# Mutating a two-helix minibinder against a PEP-CTERM protein

The starting design was a 64-residue minibinder with two helices, set against a PEP-CTERM protein-sorting domain-containing protein from Armatimonadota.

Target sequence: MISSKWPLKGLAFAAMASFSALGSALTIDFYSTNVLTGPGIAAGVPVLSVTITDSAPDEVSVTVFNNAPSGTTQTVKTLWLNVDPYPASLRGGSGDSHVDSINWGATADTQGAPMGLTFDVKIEFKTGGPTRIPAQDSSVFTLTGSGLDESDFFTGTPQDADILGVAHVISTVGNEESVHLYAVPEPASIAGMLLGFGAIAARRARKKNSA

Starting binder: SPLLEAMRRSLLSAIFLARRDLKQAKLNGAPGDEIRDLENPVRDLKRQSAEVKAMMRAEKAAQQ

Predicted structure:
Amino acid sequence: MISSKWPLKGLAFAAMASFSALGSALTIDFYSTNVLTGPGIAAGVPVLSVTITDSAPDEVSVTVFNNAPSGTTQTVKTLWLNVDPYPASLRGGSGDSHVDSINWGATADTQGAPMGLTFDVKIEFKTGGPTRIPAQDSSVFTLTGSGLDESDFFTGTPQDADILGVAHVISTVGNEESVHLYAVPEPASIAGMLLGFGAIAARRARKKNSA
Amino acid sequence: SPLLEAMRRSLLSAIFLARRDLKQAKLNGAPGDEIRDLENPVRDLKRQSAEVKAMMRAEKAAQQ
């Protein structure tokens, strides 16, 4: 039972947004088996989770959870994401102490985008001992843009429509090397369409059959 | 609340598939009428998703 001391009167206000009360969340998980490139052997199931939450109008909050085993040095160095539609005035917002830089648009396609994949957003995290995202801990940053919401990030790349994002994981538990992991939609998310959109989904079923 | 969460997940999956169709059509150089026809369901699904999210927020505010 939720405690009666939680002040519901404040739930609709911005001060209450830290509990995801204002919006739904999209979670994108990166698994060690989904290697894009690199020799690293990352630990954790998933290795990291990216949770994107509607935090305010035209704003999302992004939480990157490092699911590395406690006491290890494995961490996330770089995260790439796409957004569709591409919002007018897409901007990096605030970032916590683990964030080095937030880049968008053409700067998101800079050095380190492996295998020719194109991304709209690139986040660099600090990698020093005390400044890196610790194992079993998170980094949080925001993105803003006209009409932006968490569902805009559930999209693939122009080159591979099923790749939602890429993460560069370093100091991996298995061999202390680095690896780039990719994320794909979870099968359960795709299957849900069959049940939730009967008549509306008929158009898509026809397109899937014509392919 | 479990119903609304299921609806939210279903809408998210439908938005992904609609975007995939639109992205493919743009890559193939489809004419503007076809692009517009594919943009409409994305917009409609996002509107429905926003409505479900608003209902979830209102339900949560009313509980406590």
């Amino acid at each position: 039972m939720i405690s009666s001391k939680w002040p519901l009167k404040g739930l609709a206000f911005a001060a209450m947004a830290s509990f995801s009360a204002l919006g739904s969340a999209l979670t994108i998980d990166f698994y060690s088996t989904n290697v894009l490139t690199g020799p690293g052997i990352a630990a954790g199931v998933p290795v990291l989770s990216v949770t994107i939450t509607d935090s305010a109008p035209d704003e999302v909050s992004v939480t990157v959870f490092n699911n590395a085993p406690s006491g290890t040095t494995q961490t996330v160095k770089t995260l790439w994401l796409n957004v569709d539609p591409y919002p007018a005035s897409l901007r990096g917002g605030s970032g916590d102490s683990h964030v080095d830089s937030i880049n968008w648009g053409a700067t998101a396609d800079t050095q380190g985008a492996p295998m020719g994949l194109t991304f709209d957003v690139k986040i660099e995290f600090k990698t020093g001992g005390p400044t890196r995202i610790p194992a079993q801990d998170s980094s949080v940053f925001t993105l803003t843009g006209s009409g932006l919401d968490e569902s805009d990030f559930f999209t693939g790349t122009p080159q591979d429509a099923d790749i939602l994002g890429v993460a560069h994981v370093i100091s991996t538990v298995g061999n202390e090397e680095s690896v780039h992991l990719y994320a794909v939609p979870e099968p359960a998310s795709i299957a849900g369409m069959l049940l939730g959109f009967g008549a509306i989904a008929a158009r898509r079923a026809r397109k899937k059959n014509s392919a | 609340s479990p119903l609304l969460e299921a609806m939210r997940r279903s809408l998210l999956s439908a938005i992904f598939l609609a975007r995939r169709d639109l992205k493919q059509a743009k890559l193939n150089g489809a004419p503007g009428d076809e692009i517009r026809d594919l943009e409409n369901p994305v917009r409609d699904l996002k509107r429905q998703s926003a409505e479900v999210k608003a209902m979830m927020r209102a339900e949560k505010a009313a509980q406590q």

Helix 1 supplied most of the interface. Its Leu12 and Phe16 lay against a largely nonpolar patch around target Phe154, while its Arg19, Arg20 and Lys23 formed salt bridges with target Asp152, Asp162 and Asp84, respectively. From helix 2, Lys46 paired with target Asp152, and Lys53 with target Asp54, Asp149 and Glu150.

All structures and changes in binding described here were computed, not measured. Each trial made one mutation in the parent, meaning the best design up to that point.

## Trial 1: leucine 3 to methionine

Changing leucine 3 to methionine left computed binding about level, and the parent was retained. Leu3 had no stable contact, and methionine only grazed target Trp6. The binder shifted and its Lys53 left target Ser24, with little apparent consequence.

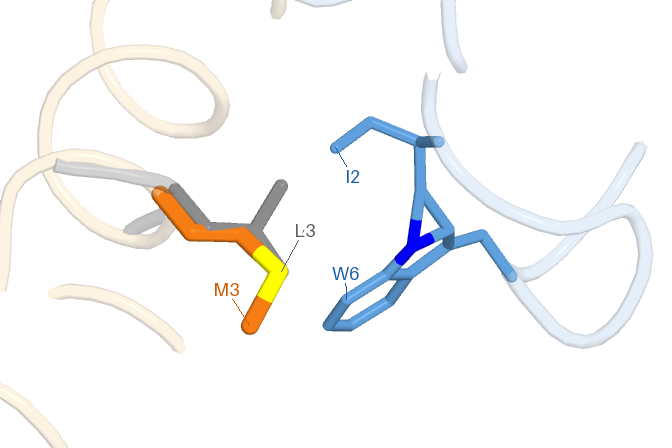
Leucine 3 (gray) to methionine (orange) near target Ile2 and Trp6 (blue), with the parent overlaid on the new pose. Throughout, dashed lines are the polar contacts of just the one model drawn; a bond that most other predictions lack is treated as absent in the text.

## Trial 2: glutamine 24 to arginine

With glutamine 24 mutated to arginine, predicted affinity was much higher, and this variant became the parent. The glutamine, on helix 1, had lacked a lasting partner. In a shifted pose, arginine formed a salt bridge with target Asp162. Its greater reach and positive charge probably let it use a carboxylate that the neutral amide had not engaged.

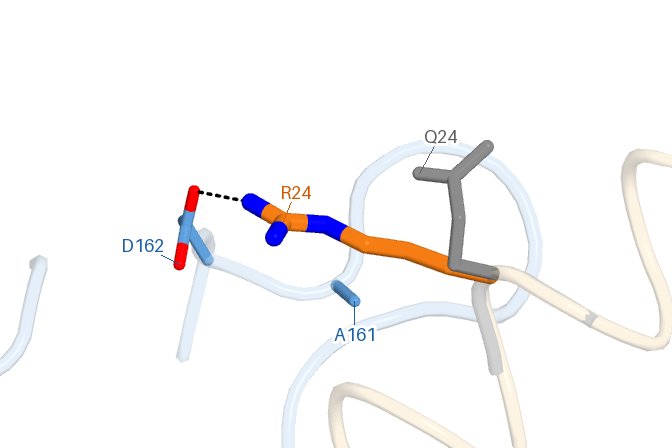
Glutamine 24 to arginine, with target Ala161 and Asp162.

## Trial 3: phenylalanine 16 to leucine

Mutating phenylalanine 16 to leucine sent computed binding sharply down. The ring had rested against target Phe154, Thr155, Leu164 and Pro185, whereas the variant could not be placed reliably. Leucine is also hydrophobic, but it may have been too small to span this patch.

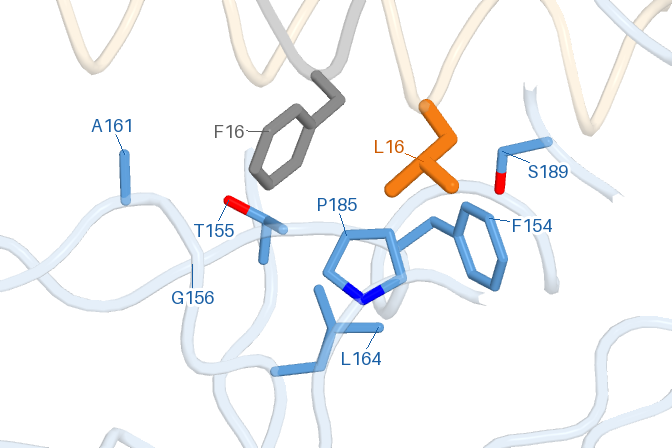
Phenylalanine 16 to leucine, among target Phe154, Thr155, Leu164 and Pro185.

## Trial 4: phenylalanine 16 to methionine

Predicted affinity was also far lower on changing phenylalanine 16 to methionine. Again, no dependable pose replaced the parent's packing around target Phe154. That neither a branched nor a flexible nonpolar chain could stand in suggested a need for the ring's broad, flat shape.

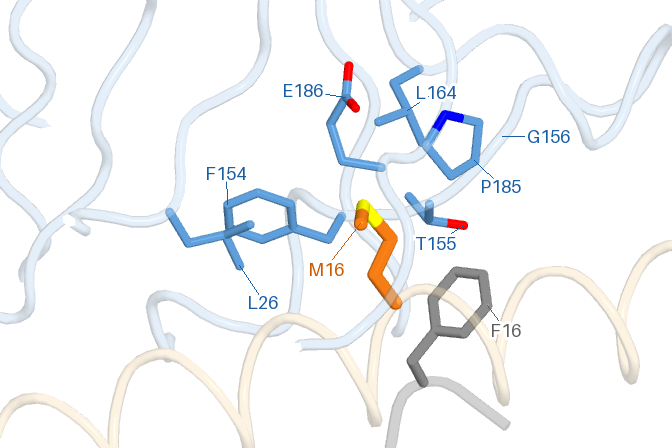
Phenylalanine 16 to methionine, with target Leu26, Phe154, Leu164 and Pro185.

## Trial 5: arginine 9 to tryptophan

The mutation of arginine 9 to tryptophan lowered computed binding greatly. Neither side chain made a persistent target contact from this helix 1 position. The pose moved, but the contacts did not explain the loss.

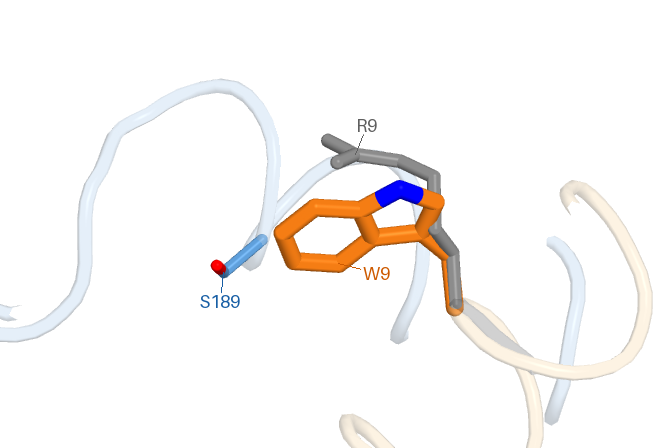
Arginine 9 to tryptophan, near target Ser189.

## Trial 6: arginine 19 to lysine

Changing arginine 19 to lysine gave a much lower predicted affinity. Besides its salt bridge with target Asp152, the arginine had hydrogen-bonded to the target backbone at Asp84, Ser151 and Phe154 and leaned on Asp84 and Thr155. The variant's placement was uncertain. Lysine kept the charge, but its single amino group presumably could not serve as many partners as a guanidinium group.

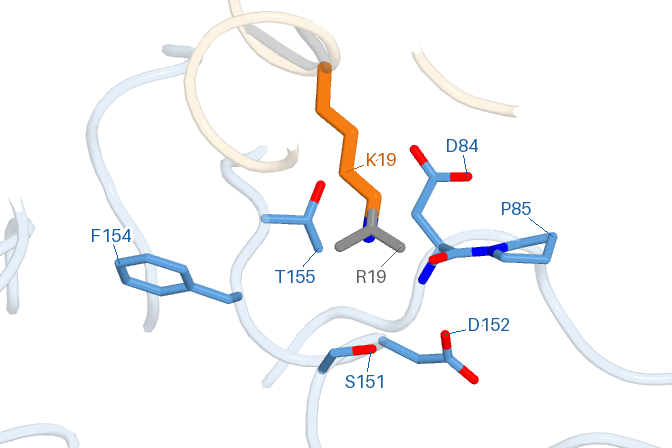
Arginine 19 to lysine, overlaid on the parent's pose beside target Asp84, Ser151, Asp152 and Phe154.

## Trial 7: arginine 19 to threonine

Computed binding fell steeply when arginine 19 was mutated to threonine, and no trustworthy pose emerged. Short and neutral, threonine was unlikely to preserve the salt bridge or the backbone hydrogen bonds. Together with lysine, it implied that the site depended on arginine's whole bonding pattern.

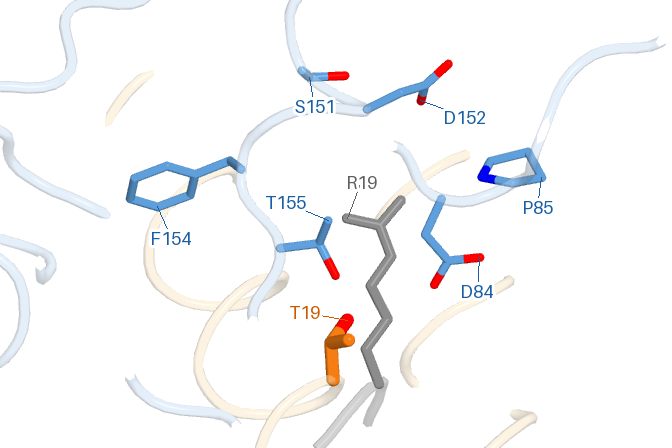
Arginine 19 to threonine, with target Asp84, Ser151, Asp152 and Phe154.

## Trial 8: lysine 23 to arginine

Mutating lysine 23 to arginine made predicted affinity far lower. Arginine kept the hydrogen bond to the backbone of target Gly156, but traded packing against Ala161 for Thr157 and lost the salt bridge with Asp84. The binder shifted, and its Arg8 gained a hydrogen bond to the backbone of target Gly23. A positive charge was apparently insufficient unless it met Asp84.

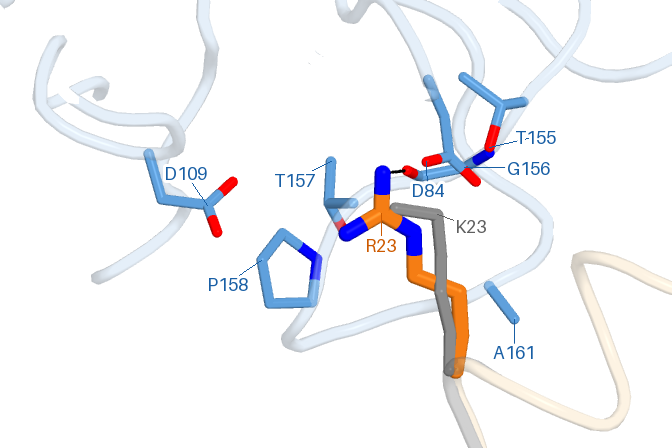
Lysine 23 to arginine, with target Asp84, Gly156, Thr157 and Ala161.

## Trial 9: alanine 14 to glutamine

On changing alanine 14 to glutamine, computed binding went up, and the mutation joined Arg24 in the parent. Neither the alanine in the preceding parent nor the glutamine touched the target consistently from this helix 1 site, so the contacts left the gain unexplained.

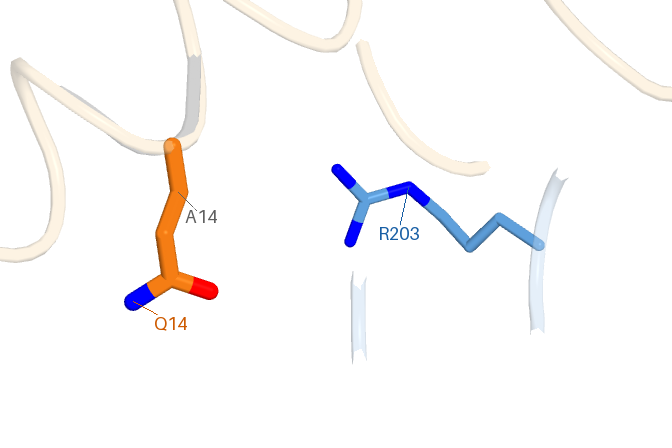
Alanine 14 to glutamine, near target Arg203.

## Trial 10: leucine 12 to threonine

A large drop in predicted affinity followed the mutation of leucine 12 to threonine. Both residues lay against target Ser151 and Phe154, but the pose shifted, and binder Arg19 lost its hydrogen bond to target Phe154 and its packing against Thr155. The smaller, more polar side chain may have seated the helix less well, disturbing a residue two turns away.

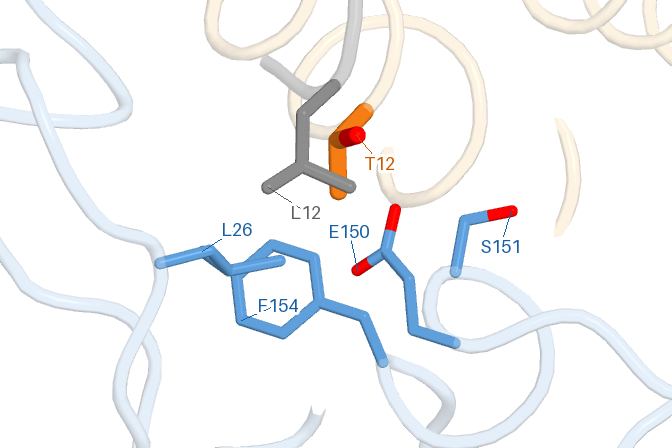
Leucine 12 to threonine, with target Leu26, Glu150, Ser151 and Phe154.

## Trial 11: lysine 23 to leucine

Changing lysine 23 to leucine drove computed binding far down. In an altered pose, leucine kept contact with target Gly156 and Ala161 and added Thr157 and Pro158. It could not pair with Asp84, however, and binder Arg19 came away from target Thr155. The extra packing seemed a poor exchange for the salt bridge.

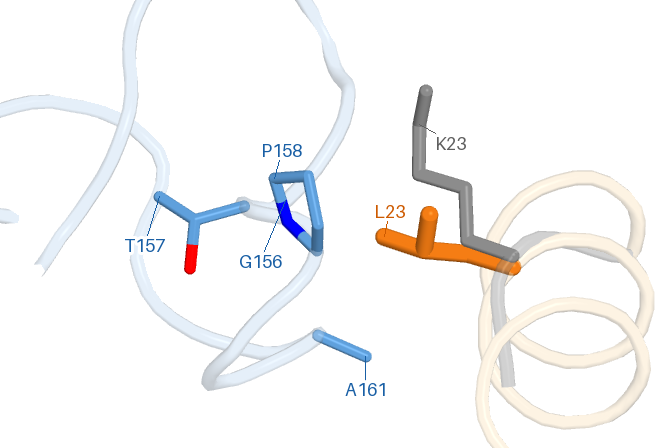
Lysine 23 to leucine, beside target Gly156, Thr157, Pro158 and Ala161.

## Trial 12: lysine 60 to alanine

Predicted affinity was higher after mutating lysine 60 to alanine, and the change was carried forward. The lysine, late in helix 2, had only brushed target Leu22, and alanine made no lasting contact. Removing a charge near a nonpolar residue may have helped, as may alanine's preference for helices, but the contacts established neither.

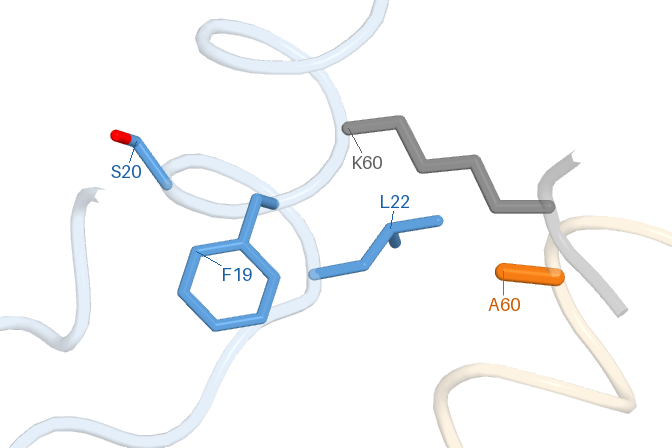
Lysine 60 to alanine, near target Phe19, Ser20 and Leu22.

## Trial 13: leucine 27 to tyrosine

Computed binding went down with the mutation of leucine 27 to tyrosine. From helix 1, leucine had scarcely reached target Pro158 and Gln159, whereas tyrosine pressed against both. Binder Lys23 gained contact with target Thr157 and Pro158, while binder Arg19 lost its packing against target Thr155. That loss may have outweighed the added contact along the loop.

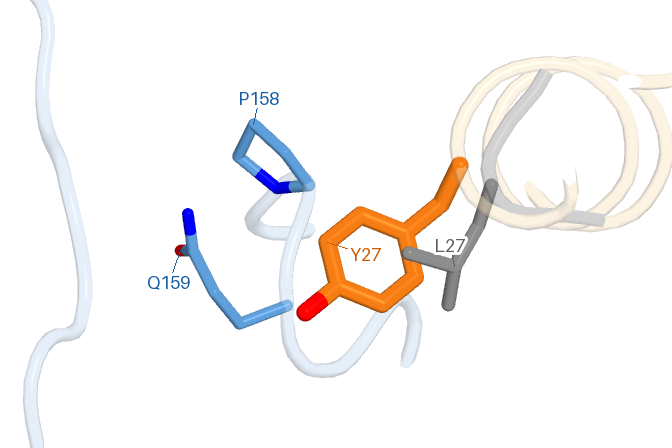
Leucine 27 to tyrosine, with target Pro158 and Gln159.

## Trial 14: lysine 23 to asparagine

Mutating lysine 23 to asparagine left predicted affinity much lower. The salt bridge with target Asp84 and the hydrogen bond to Thr155 gave way to faint contact with Thr155 and Gly156. New packing of binder Arg19 against target Asp152, and of binder Lys53 against target Glu150, did not compensate. Arginine, leucine and asparagine had all lost the Asp84 pairing, making it the likeliest common cause.

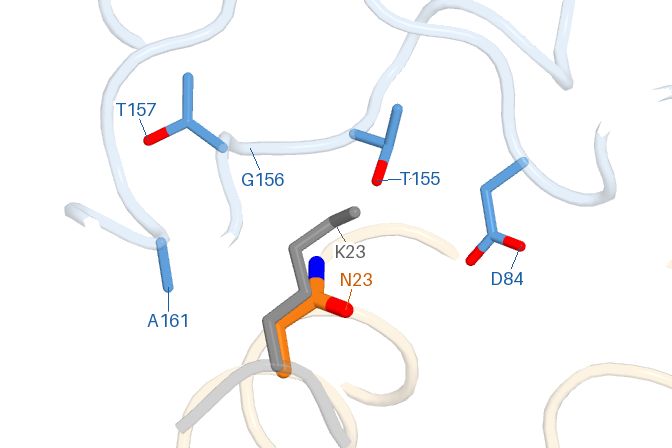
Lysine 23 to asparagine, with target Asp84, Thr155 and Gly156.

## Trial 15: arginine 57 to glutamate

With arginine 57 changed to glutamate, computed binding dropped heavily. The arginine, on helix 2, had no regular target partner, yet the variant had no reliable pose. Direct contacts could not account for this, although reversing a charge may have weakened longer-range attraction to the acidic site.

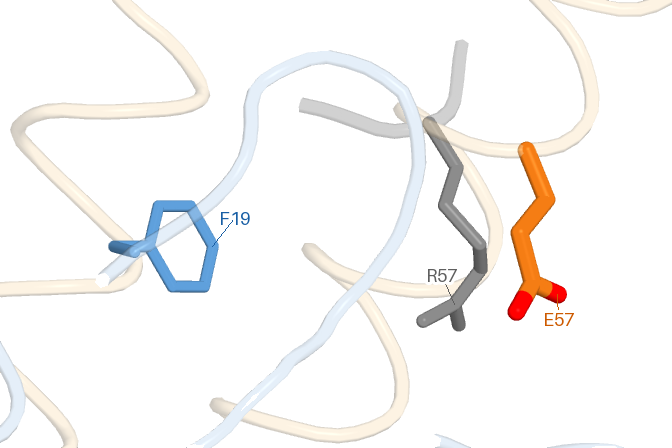
Arginine 57 to glutamate, near target Phe19.

## The resulting design

The best design combined glutamine 24 to arginine, alanine 14 to glutamine and lysine 60 to alanine. Its predicted affinity was far higher than that of the starting design, and its interface was modelled with confidence.

Final binder: SPLLEAMRRSLLSQIFLARRDLKRAKLNGAPGDEIRDLENPVRDLKRQSAEVKAMMRAEAAAQQ

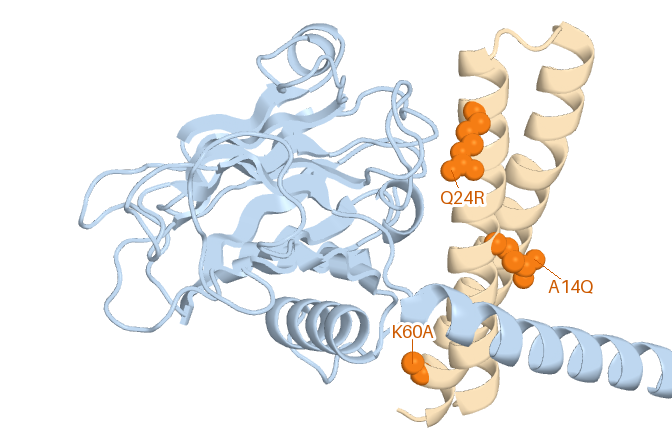
The final complex, with the target pale blue, the binder pale orange and the side chains of Gln14, Arg24 and Ala60 as orange spheres.

## What the predictions favored

The predictions favored a hydrophobic anchor on helix 1, with leucine at binder position 12 and a phenylalanine ring at 16 against the patch around target Phe154. Beside it they favored specific cations: arginine at 19 for target Asp152 and the nearby backbone, lysine at 23 for Asp84, and arginine at 24 for Asp162. Binder Arg8, Arg20, Lys46 and Lys53 made further salt bridges, though none was varied. Glutamine at 14 and alanine at 60 were preferred without any persistent contact.

They disfavored smaller or nonaromatic replacements for Phe16, a polar threonine at 12, and every tested substitute at 19 and 23, even those that kept the charge. Bulky aromatics at 9 and 27 and a negative charge at 57 were also changes to avoid, although the original residues there made little or no contact with the target.